# Nanobody designs against an FHA domain-containing protein from Microcoleaceae

Target sequence: MSSGFGSDPIFQARLTPDNAKLLVRNSSSANQKFPLSQIRAIIGRSDAPMSIADIDLTECKIDNKSAISRRHAVIEWVEGKLQIIDLDSTNGTFVNGKQLLTTAPRQPSSPEILKSGDIIKLGNIELEVIADG

Starting nanobody, numbered sequentially along the chain: QVQLVESGGGLVQAGGSLRLSCAASGFDIKYAYVHWYRQAPGKEREWVAAIILQGDKTHYADSVKGRFTISRDNAKNTVYLQMNSLKPEDTAVYYCNVEDFRNIRFIKEYWGQGTQVTVSS

The two are predicted to dock like this:
């Protein structure tokens, strides 16, 4: 049985749009997977028609609460690398516990490159980057 | 200059079909969310359908699900709304709406001028 920490350092699968997914780690939607086959995807909470997210975390609640912004983050492929950008979300985006910082108030963060095994936290929801081919 | 031009509206009998087009210029729709809205006389504008980034996912209002199909041709920079099994209650002006994500620091929204759809019983 491999854990996310001990199994990753020397055997990390290369992420590609064909195999990359986000795995929901917690909440009422634990174990749900979202493919990352799009060049760009908005992660957030859908509230149609006011907002529609490509990766929709609306049903991901902890203690009947949602801390996800409507347009919380964007995840995208740039030159073959997967990266995430916080879209000035209310409760922030964290990668492996490190908050993605904005360069100015009400601006998106700098991009953060992702690899297999990374844990992304959006508000109270944790997502694991996996290579699931 | 960004411009959206809807076309394809007209008069059709109930049960018939129409295909609306929203032709975009001044930006690439592959970086955009595209919506169709409609507004009947004396009614509030109502959301109908959306196609989101790169065309992989579509969403529909319950009133049109199964009858309408939104699609996108990035090469022609055009979004379509195929409307089948039309009912008199589908009579409205149909508007194309674009949310442009080219600059994630400043997301812009654009509207077309609309195209009339009239469904006779």
């Amino acid at each position: 049985m491999s854990s996310g920490f001990g199994s990753d350092p020397i055997f990390q699968a290369r992420l590609t749009p064909d195999n990359a997914k986000l795995l929901v780690r917690n909440s009422s939607s634990a174990n749900q997977k979202f493919p990352l086959s799009q060049i760009r995807a908005i992660i957030g909470r859908s509230d149609a028609p006011m907002s529609i997210a490509d990766i929709d975390l609306t049903e991901c609640k902890i203690d009947n609460k949602s801390a996800i912004s409507r347009r919380h983050a964007v995840i995208e492929w740039v030159e073959g690398k997967l990266q995430i950008i916080d879209l000035d979300s209310t409760n922030g985006t964290f990668v492996n516990g490190k908050q993605l910082l904005t360069t100015a108030p009400r601006q998106p963060s700098s991009p953060e490159i992702l690899k297999s095994g990374d844990i992304i936290k959006l508000g109270n929801i944790e997502l694991e980057v996996i290579a699931d081919g | 200059q960004v411009q959206l031009v809807e076309s394809g509206g007209g008069l059709v009998q109930a049960g018939g079909s129409l295909r609306l087009s929203c032709a975009a210029s001044g930006f690439d729709i592959k970086y955009a969310y595209v919506h169709w809205y409609r507004q009947a006389p004396g009614k509030e504008r109502e959301w109908v359908a959306a196609i989101i980034l790169q065309g992989d996912k579509t969403h529909y209002a319950d009133s049109v699900k199964g009858r309408f199909t939104i699609s996108r041709d990035n090469a022609k920079n055009t979004v379509y709304l195929q409307m089948n099994s039309l009912k008199p209650e589908d009579t409205a002006v149909y508007y194309c709406n674009v949310e442009d994500f080219r600059n994630i620091r400043f997301i812009k929204e654009y509207w077309g001028q609309g195209t009339q759809v009239t469904v006779s019983s």

All structures and binding outcomes here were predicted by computation, and none has been measured.

## 1. Position 56 in CDR2

What leucine in place of Asp56 did was reduce predicted binding relative to the starting design. The aspartate had no steady contact with the target, and the variant could not be placed with confidence, so the contacts offered no explanation. The mutation was dropped.

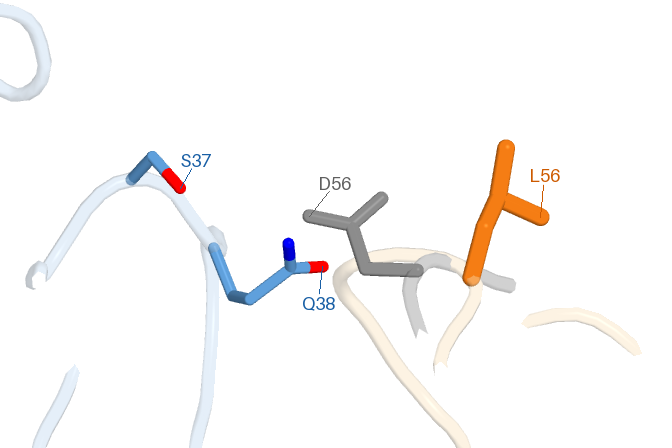
Leucine in place of Asp56, overlaid on the earlier pose near target Ser37 and Gln38, with the old side chain gray, the new one orange and target residues blue. In every panel, a dashed line is a polar contact in that particular model; the description keeps to bonds found in a majority of the models.

## 2. Position 104 in CDR3

Methionine in place of Ile104 was predicted to leave binding about unchanged. Isoleucine lay against a hydrophobic patch formed by target Val74, Ile85, Leu87 and Pro108. Methionine reached only Val74 and Leu87, suggesting that another nonpolar side chain could serve without covering the whole patch. Ile104 stayed.

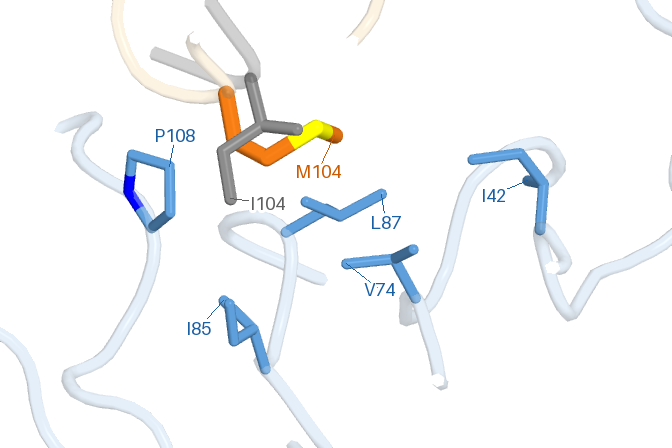
Methionine in place of Ile104, with target Val74, Ile85, Leu87 and Pro108.

## 3. Positions 52, 56, 99 and 101

The variant with glutamate in place of Ile52, alanine in place of Asp56, phenylalanine in place of Glu99 and lysine in place of Phe101 seemed, by prediction, to bind far less strongly than the starting design.

No reliable pose emerged. Previously, binder Ile52 had rested on target Ile52 and Asp54, Glu99 had formed a salt bridge with target Arg71, and Phe101 had packed against target Ile42 and Arg71. The mutations removed the salt bridge's acid and may have put like charges beside Asp54 and Arg71. Their effects could not be separated, and none was kept.

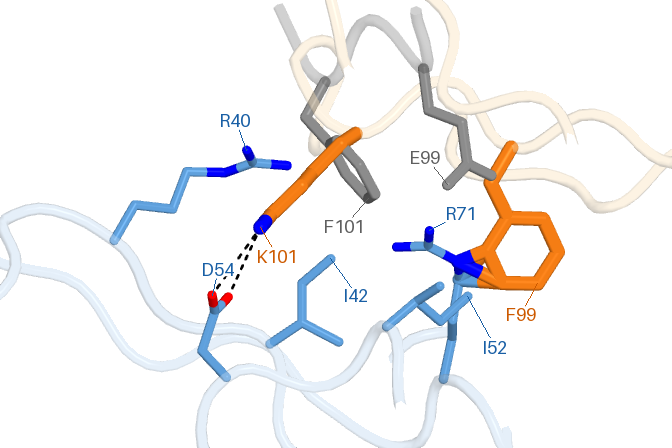
Lysine in place of Phe101 and phenylalanine in place of Glu99, with target Arg40, Ile42 and Arg71.

## 4. Position 99 in CDR3

With asparagine in place of Glu99, predicted binding was far weaker than for the starting design. The model found no convincing pose. Asparagine is shorter and neutral, so loss of the salt bridge to target Arg71 was the likely cause. Glu99 was retained.

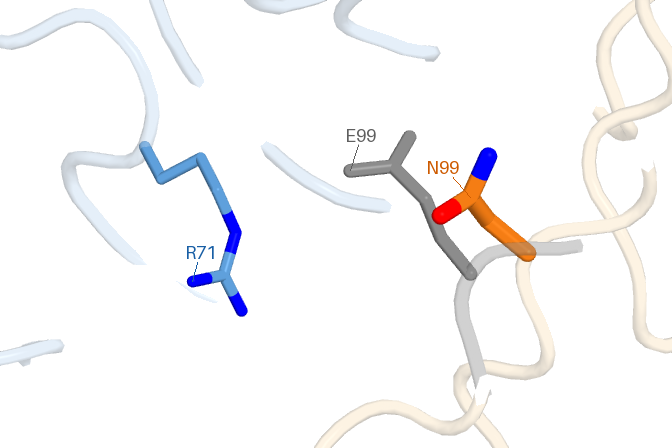
Asparagine in place of Glu99, with target Arg71.

## 5. Positions 52, 54, 101 and 105

Together, threonine in place of Ile52, glycine in place of Gln54, tryptophan in place of Phe101 and alanine in place of Arg105 boosted predicted binding.

In CDR2, Thr52 preserved the packing on target Ile52 and Asp54 and added a hydrogen bond to Asp54, which isoleucine's side chain cannot make. Gly54 only grazed target Gln38, where glutamine had packed. In CDR3, the larger Trp101 still covered target Ile42 and Arg71, reached Leu87 and made a backbone hydrogen bond to Arg40. Ala105 stayed against target Pro108 but gave up arginine's hydrogen bond to Gln107.

Binder Tyr33 and Lys57 also lost hydrogen bonds to the target backbone, and Ile104 left target Leu87. The gains apparently outweighed these losses, though no single mutation could be credited. This became the best design so far.

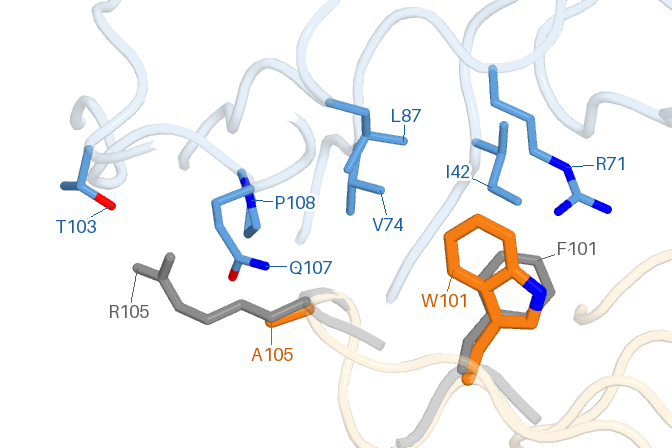
Tryptophan in place of Phe101 and alanine in place of Arg105, with target Ile42, Arg71, Leu87, Gln107 and Pro108.

## 6. Positions 30, 31, 52 and 102

Arginine in place of Lys30, phenylalanine in place of Tyr31, serine in place of Thr52 and glycine in place of Arg102 were jointly predicted to strengthen binding.

Neither CDR1 position had made steady contact before. Now Phe31 lay against target Ile39 and Arg40, and Arg30 brushed Ile39. Ser52 kept the hydrogen bond to target Asp54 with less packing. Gly102, like the arginine, hardly met target Arg40, but it removed a potentially repulsive charge. Binder Tyr33 regained its bond to the backbone of target Ile52 while leaving Asp54, and Leu53 reached target Ile42. The added nonpolar contact may have helped, and all four mutations were carried forward.

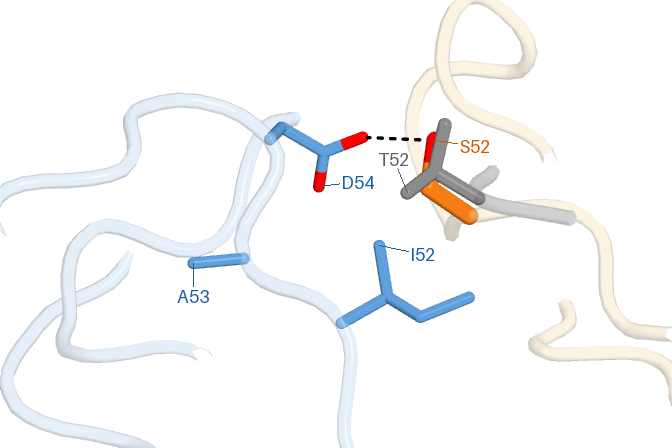
Serine in place of Thr52, with target Ile52, Ala53 and Asp54.

## 7. Position 99 in CDR3

The variant with arginine in place of Glu99 appeared in the model to bind far less strongly than the best design so far. It had no dependable pose. Reversing the charge would turn the attraction to target Arg71 into repulsion, although design 4 suggested that losing the acid was damaging enough. Glu99 stayed.

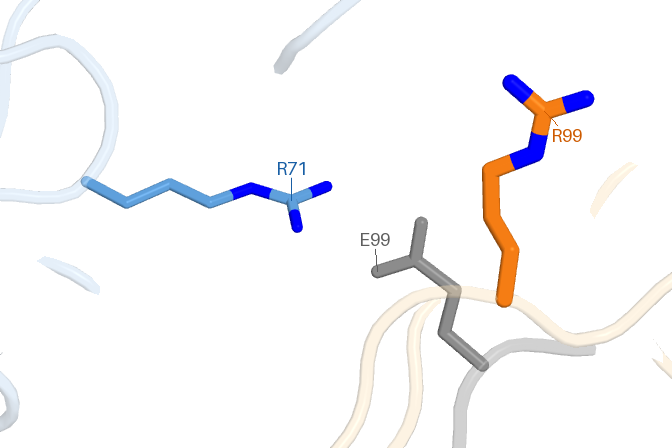
Arginine in place of Glu99, overlaid on the earlier pose beside target Arg71.

## 8. Positions 33, 50, 53 and 101

With leucine in place of both Tyr33 and Ala50, lysine in place of Leu53 and valine in place of Trp101, predicted binding was far weaker than for the best design so far.

The complex could not be modelled confidently. Leucine lacked a polar group to replace Tyr33's bond to the backbone of target Ile52, and could have crowded position 50, which already skimmed that residue. Lysine brought positive charge to where Leu53 had met target Arg40 and Ile42. Valine was probably too small to span target Ile42, Arg71, Val74 and Leu87 as tryptophan had. Any of these could have contributed, and the set was discarded.

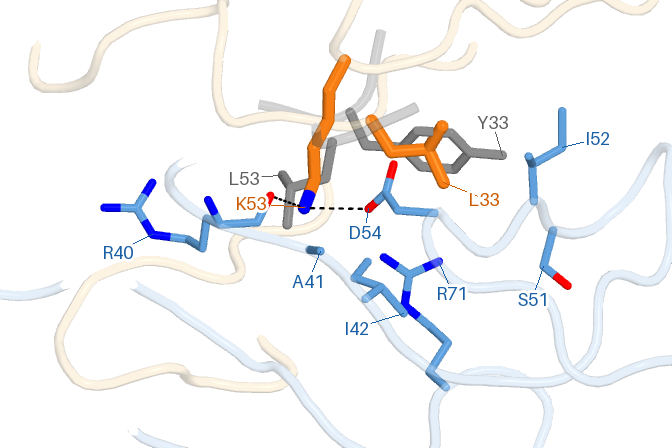
Lysine in place of Leu53 and leucine in place of Tyr33, with target Arg40, Ile42, Ile52 and Asp54.

## 9. Positions 30, 33, 55 and 99

Combining tyrosine in place of Arg30, phenylalanine in place of Tyr33, glutamate in place of Gly55 and aspartate in place of Glu99 sharply reduced predicted binding.

No trustworthy pose was found. Arg30 and Gly55 had made only glancing contact, with target Ile39 and Asp54 respectively, but Glu55 may have repelled that aspartate. Phe33 lacked tyrosine's hydrogen-bonding hydroxyl, and Asp99, though still acidic, may have been too short to pair well with target Arg71. The cause remained unresolved, and none was kept.

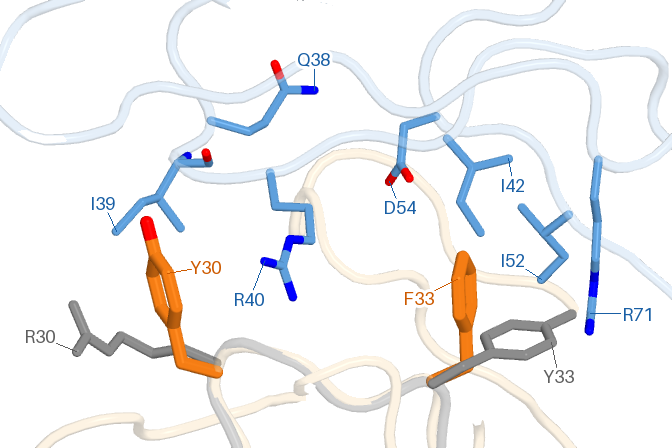
Phenylalanine in place of Tyr33 and tyrosine in place of Arg30, overlaid on the earlier pose with target Ile39, Arg40, Ile42 and Ile52.

## 10. Position 33 in CDR1

Asparagine in place of Tyr33 was predicted to strengthen binding greatly. Like tyrosine, it packed against target Ile52 and hydrogen-bonded to its backbone. The gains lay elsewhere: binder His35 now met target Ile52, and Gly102 formed a backbone hydrogen bond to target Arg40. A compact amide plausibly preserved the polar link while letting neighbouring residues settle closer. This became the best design so far.

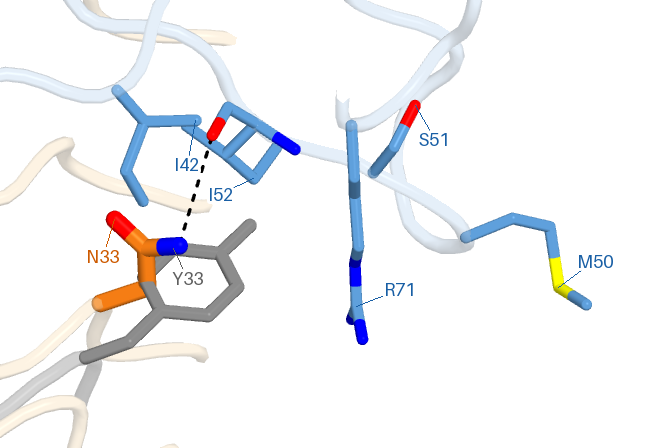
Asparagine in place of Tyr33, with target Ile42, Ser51 and Ile52.

## 11. Positions 50, 52, 104 and 107

The variant with leucine in place of Ala50, asparagine in place of Ser52 and valine in place of both Ile104 and Ile107 seemed, computationally, to bind far less strongly than the best design so far.

Leu50 added contact with target Ser51, and Asn52 still bonded to target Asp54, but binder Asn33 lost its hold on target Ile52, and His35 left target Pro49. Binder Asp56 also came close to the like-charged target Asp54. The shorter Val104 exchanged target Ile85 and Pro108 for Val74, and position 107 lost its faint contact with target Arg71. Added bulk in CDR2 may have displaced the binder. The set was dropped.

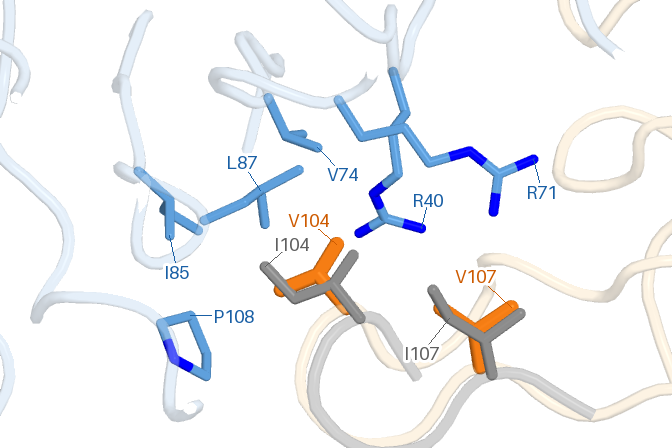
Valine in place of Ile104 and Ile107, with target Arg71, Val74, Ile85 and Pro108.

## 12. Positions 34, 54, 57 and 101

With threonine in place of Val34, asparagine in place of Gly54, glutamine in place of Lys57 and phenylalanine in place of Trp101, modelled binding was far weaker than for the best design so far.

Position 34 still had no steady target contact. Asn54 added packing on target Gln38 and Asp54, while Gln57 stayed against Asp54 without lysine's complementary charge. Phe101 no longer reached target Val74 or Leu87, although binder Ile104 picked up Leu87. Both Gly102 and Ile104 lost hold of target Arg40. The smaller ring was a plausible but unproven contributor, and none of the four was kept.

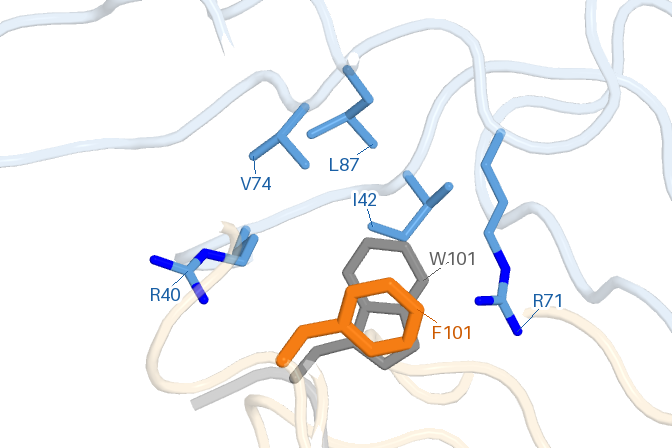
Phenylalanine in place of Trp101, with target Arg40, Ile42, Arg71, Val74 and Leu87.

## 13. Positions 33, 52, 53 and 102

What serine in place of Asn33, glycine in place of Ser52, tyrosine in place of Leu53 and phenylalanine in place of Gly102 did was greatly reduce predicted binding.

The pose was uncertain. Ser33 may have been too short to bond to the backbone of target Ile52, and Gly52 had no hydroxyl for target Asp54. The two new rings could have crowded target Arg40, where Leu53 had packed and Gly102 had bonded. The whole set was discarded.

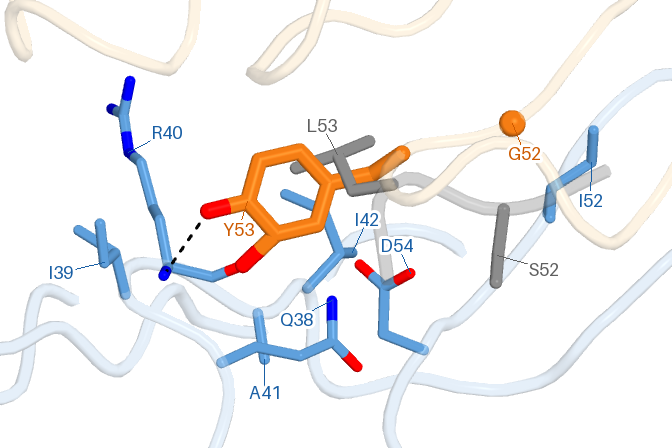
Tyrosine in place of Leu53 and glycine in place of Ser52, with target Arg40, Ile42, Ile52 and Asp54.

## 14. Position 104 in CDR3

Aspartate in place of Ile104 was predicted to weaken binding severely. Isoleucine had rested on target Arg40, Ile85 and Pro108, whereas the variant had no credible pose. Despite the nearby arginine, burying a charge against this largely nonpolar surface was probably costly, consistent with methionine having been tolerated. Ile104 stayed.

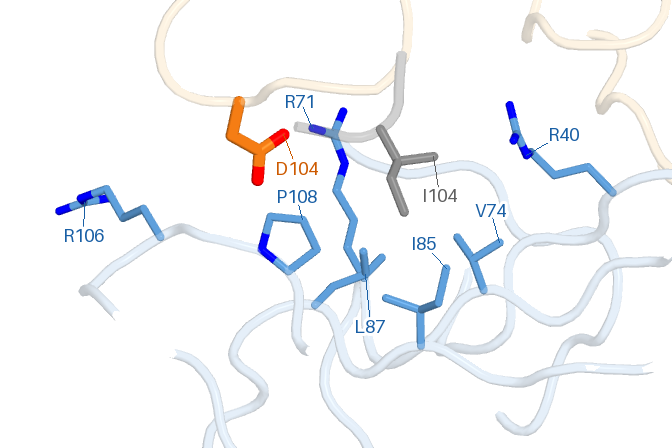
Aspartate in place of Ile104, overlaid on the earlier pose with target Arg40, Val74, Ile85, Leu87 and Pro108.

## 15. Position 56 in CDR2

The variant with leucine in place of Asp56 was expected to bind about as strongly as the best design so far. Unlike aspartate, leucine packed on target Asp54 and made a backbone hydrogen bond to it, and binder Gly55 gained such a bond too. However, Leu53 and Gly102 lost their backbone bonds to target Asp54 and Arg40, so the changes may have cancelled out. The contrast with design 1 suggested that this mutation's effect depended on the surrounding sequence. Asp56 was retained.

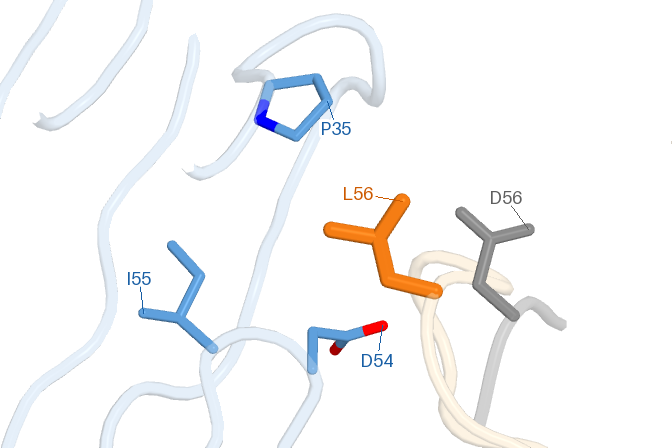
Leucine in place of Asp56, with target Pro35, Asp54 and Ile55.

## 16. Positions 33, 52, 53 and 107

With phenylalanine in place of Asn33, threonine in place of Ser52 and valine in place of both Leu53 and Ile107, predicted binding was far weaker than for the best design so far.

Phe33 packed on target Ile42 and Ile52 but lost the hydrogen bond to the Ile52 backbone. Thr52 still bonded to target Asp54, Val53 fell short of target Arg40 and Ile42, and Val107 made no steady contact. Binder His35 lost target Pro49 and Ile52, and framework Trp47 lost target Ala48. A ring at position 33 may again have held its neighbours away, though this was not isolated. None was kept.

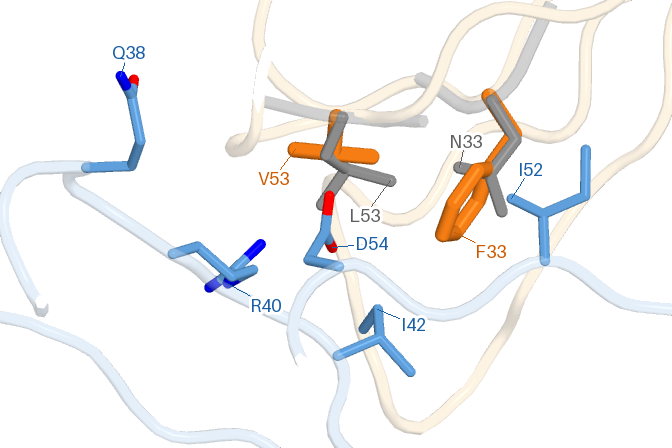
Valine in place of Leu53 and phenylalanine in place of Asn33, with target Arg40, Ile42, Ile52 and Asp54.

## The best design and what the predictions favored

Design 10, which carried the mutations from designs 5 and 6 plus Asn33, was best overall. It had a confidently modelled interface and was predicted to bind far more strongly than the start.

Its sequence: QVQLVESGGGLVQAGGSLRLSCAASGFDIRFANVHWYRQAPGKEREWVAAISLGGDKTHYADSVKGRFTISRDNAKNTVYLQMNSLKPEDTAVYYCNVEDWGNIAFIKEYWGQGTQVTVSS

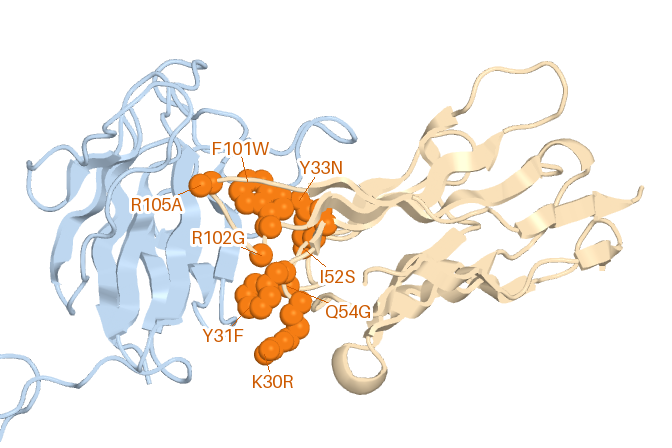
The whole final complex, with the target pale blue, the binder pale orange and side chains that differ from the start as orange spheres.

Single mutations gave the clearest lessons. The predictions favored glutamate at binder position 99 to pair with target Arg71, a nonpolar side chain at 104 for the patch around target Ile85 and Pro108, and asparagine at 33 to bond to the backbone of target Ile52 while leaving room for His35.

With less certainty, since they were only varied in groups, the predictions favored a small hydroxyl side chain at binder position 52 for target Asp54, tryptophan at 101 across target Ile42, Arg71, Val74 and Leu87, and Phe31, Leu53 and Gly102 around target Arg40. Binder Trp47 and His59 completed the interface along the target loop from Ala48 to Ile52.

The predictions argued against replacing Glu99 or putting an acid at 104 and, more tentatively, against bulk at 33, 50 or 102 and smaller side chains at 53 or 101.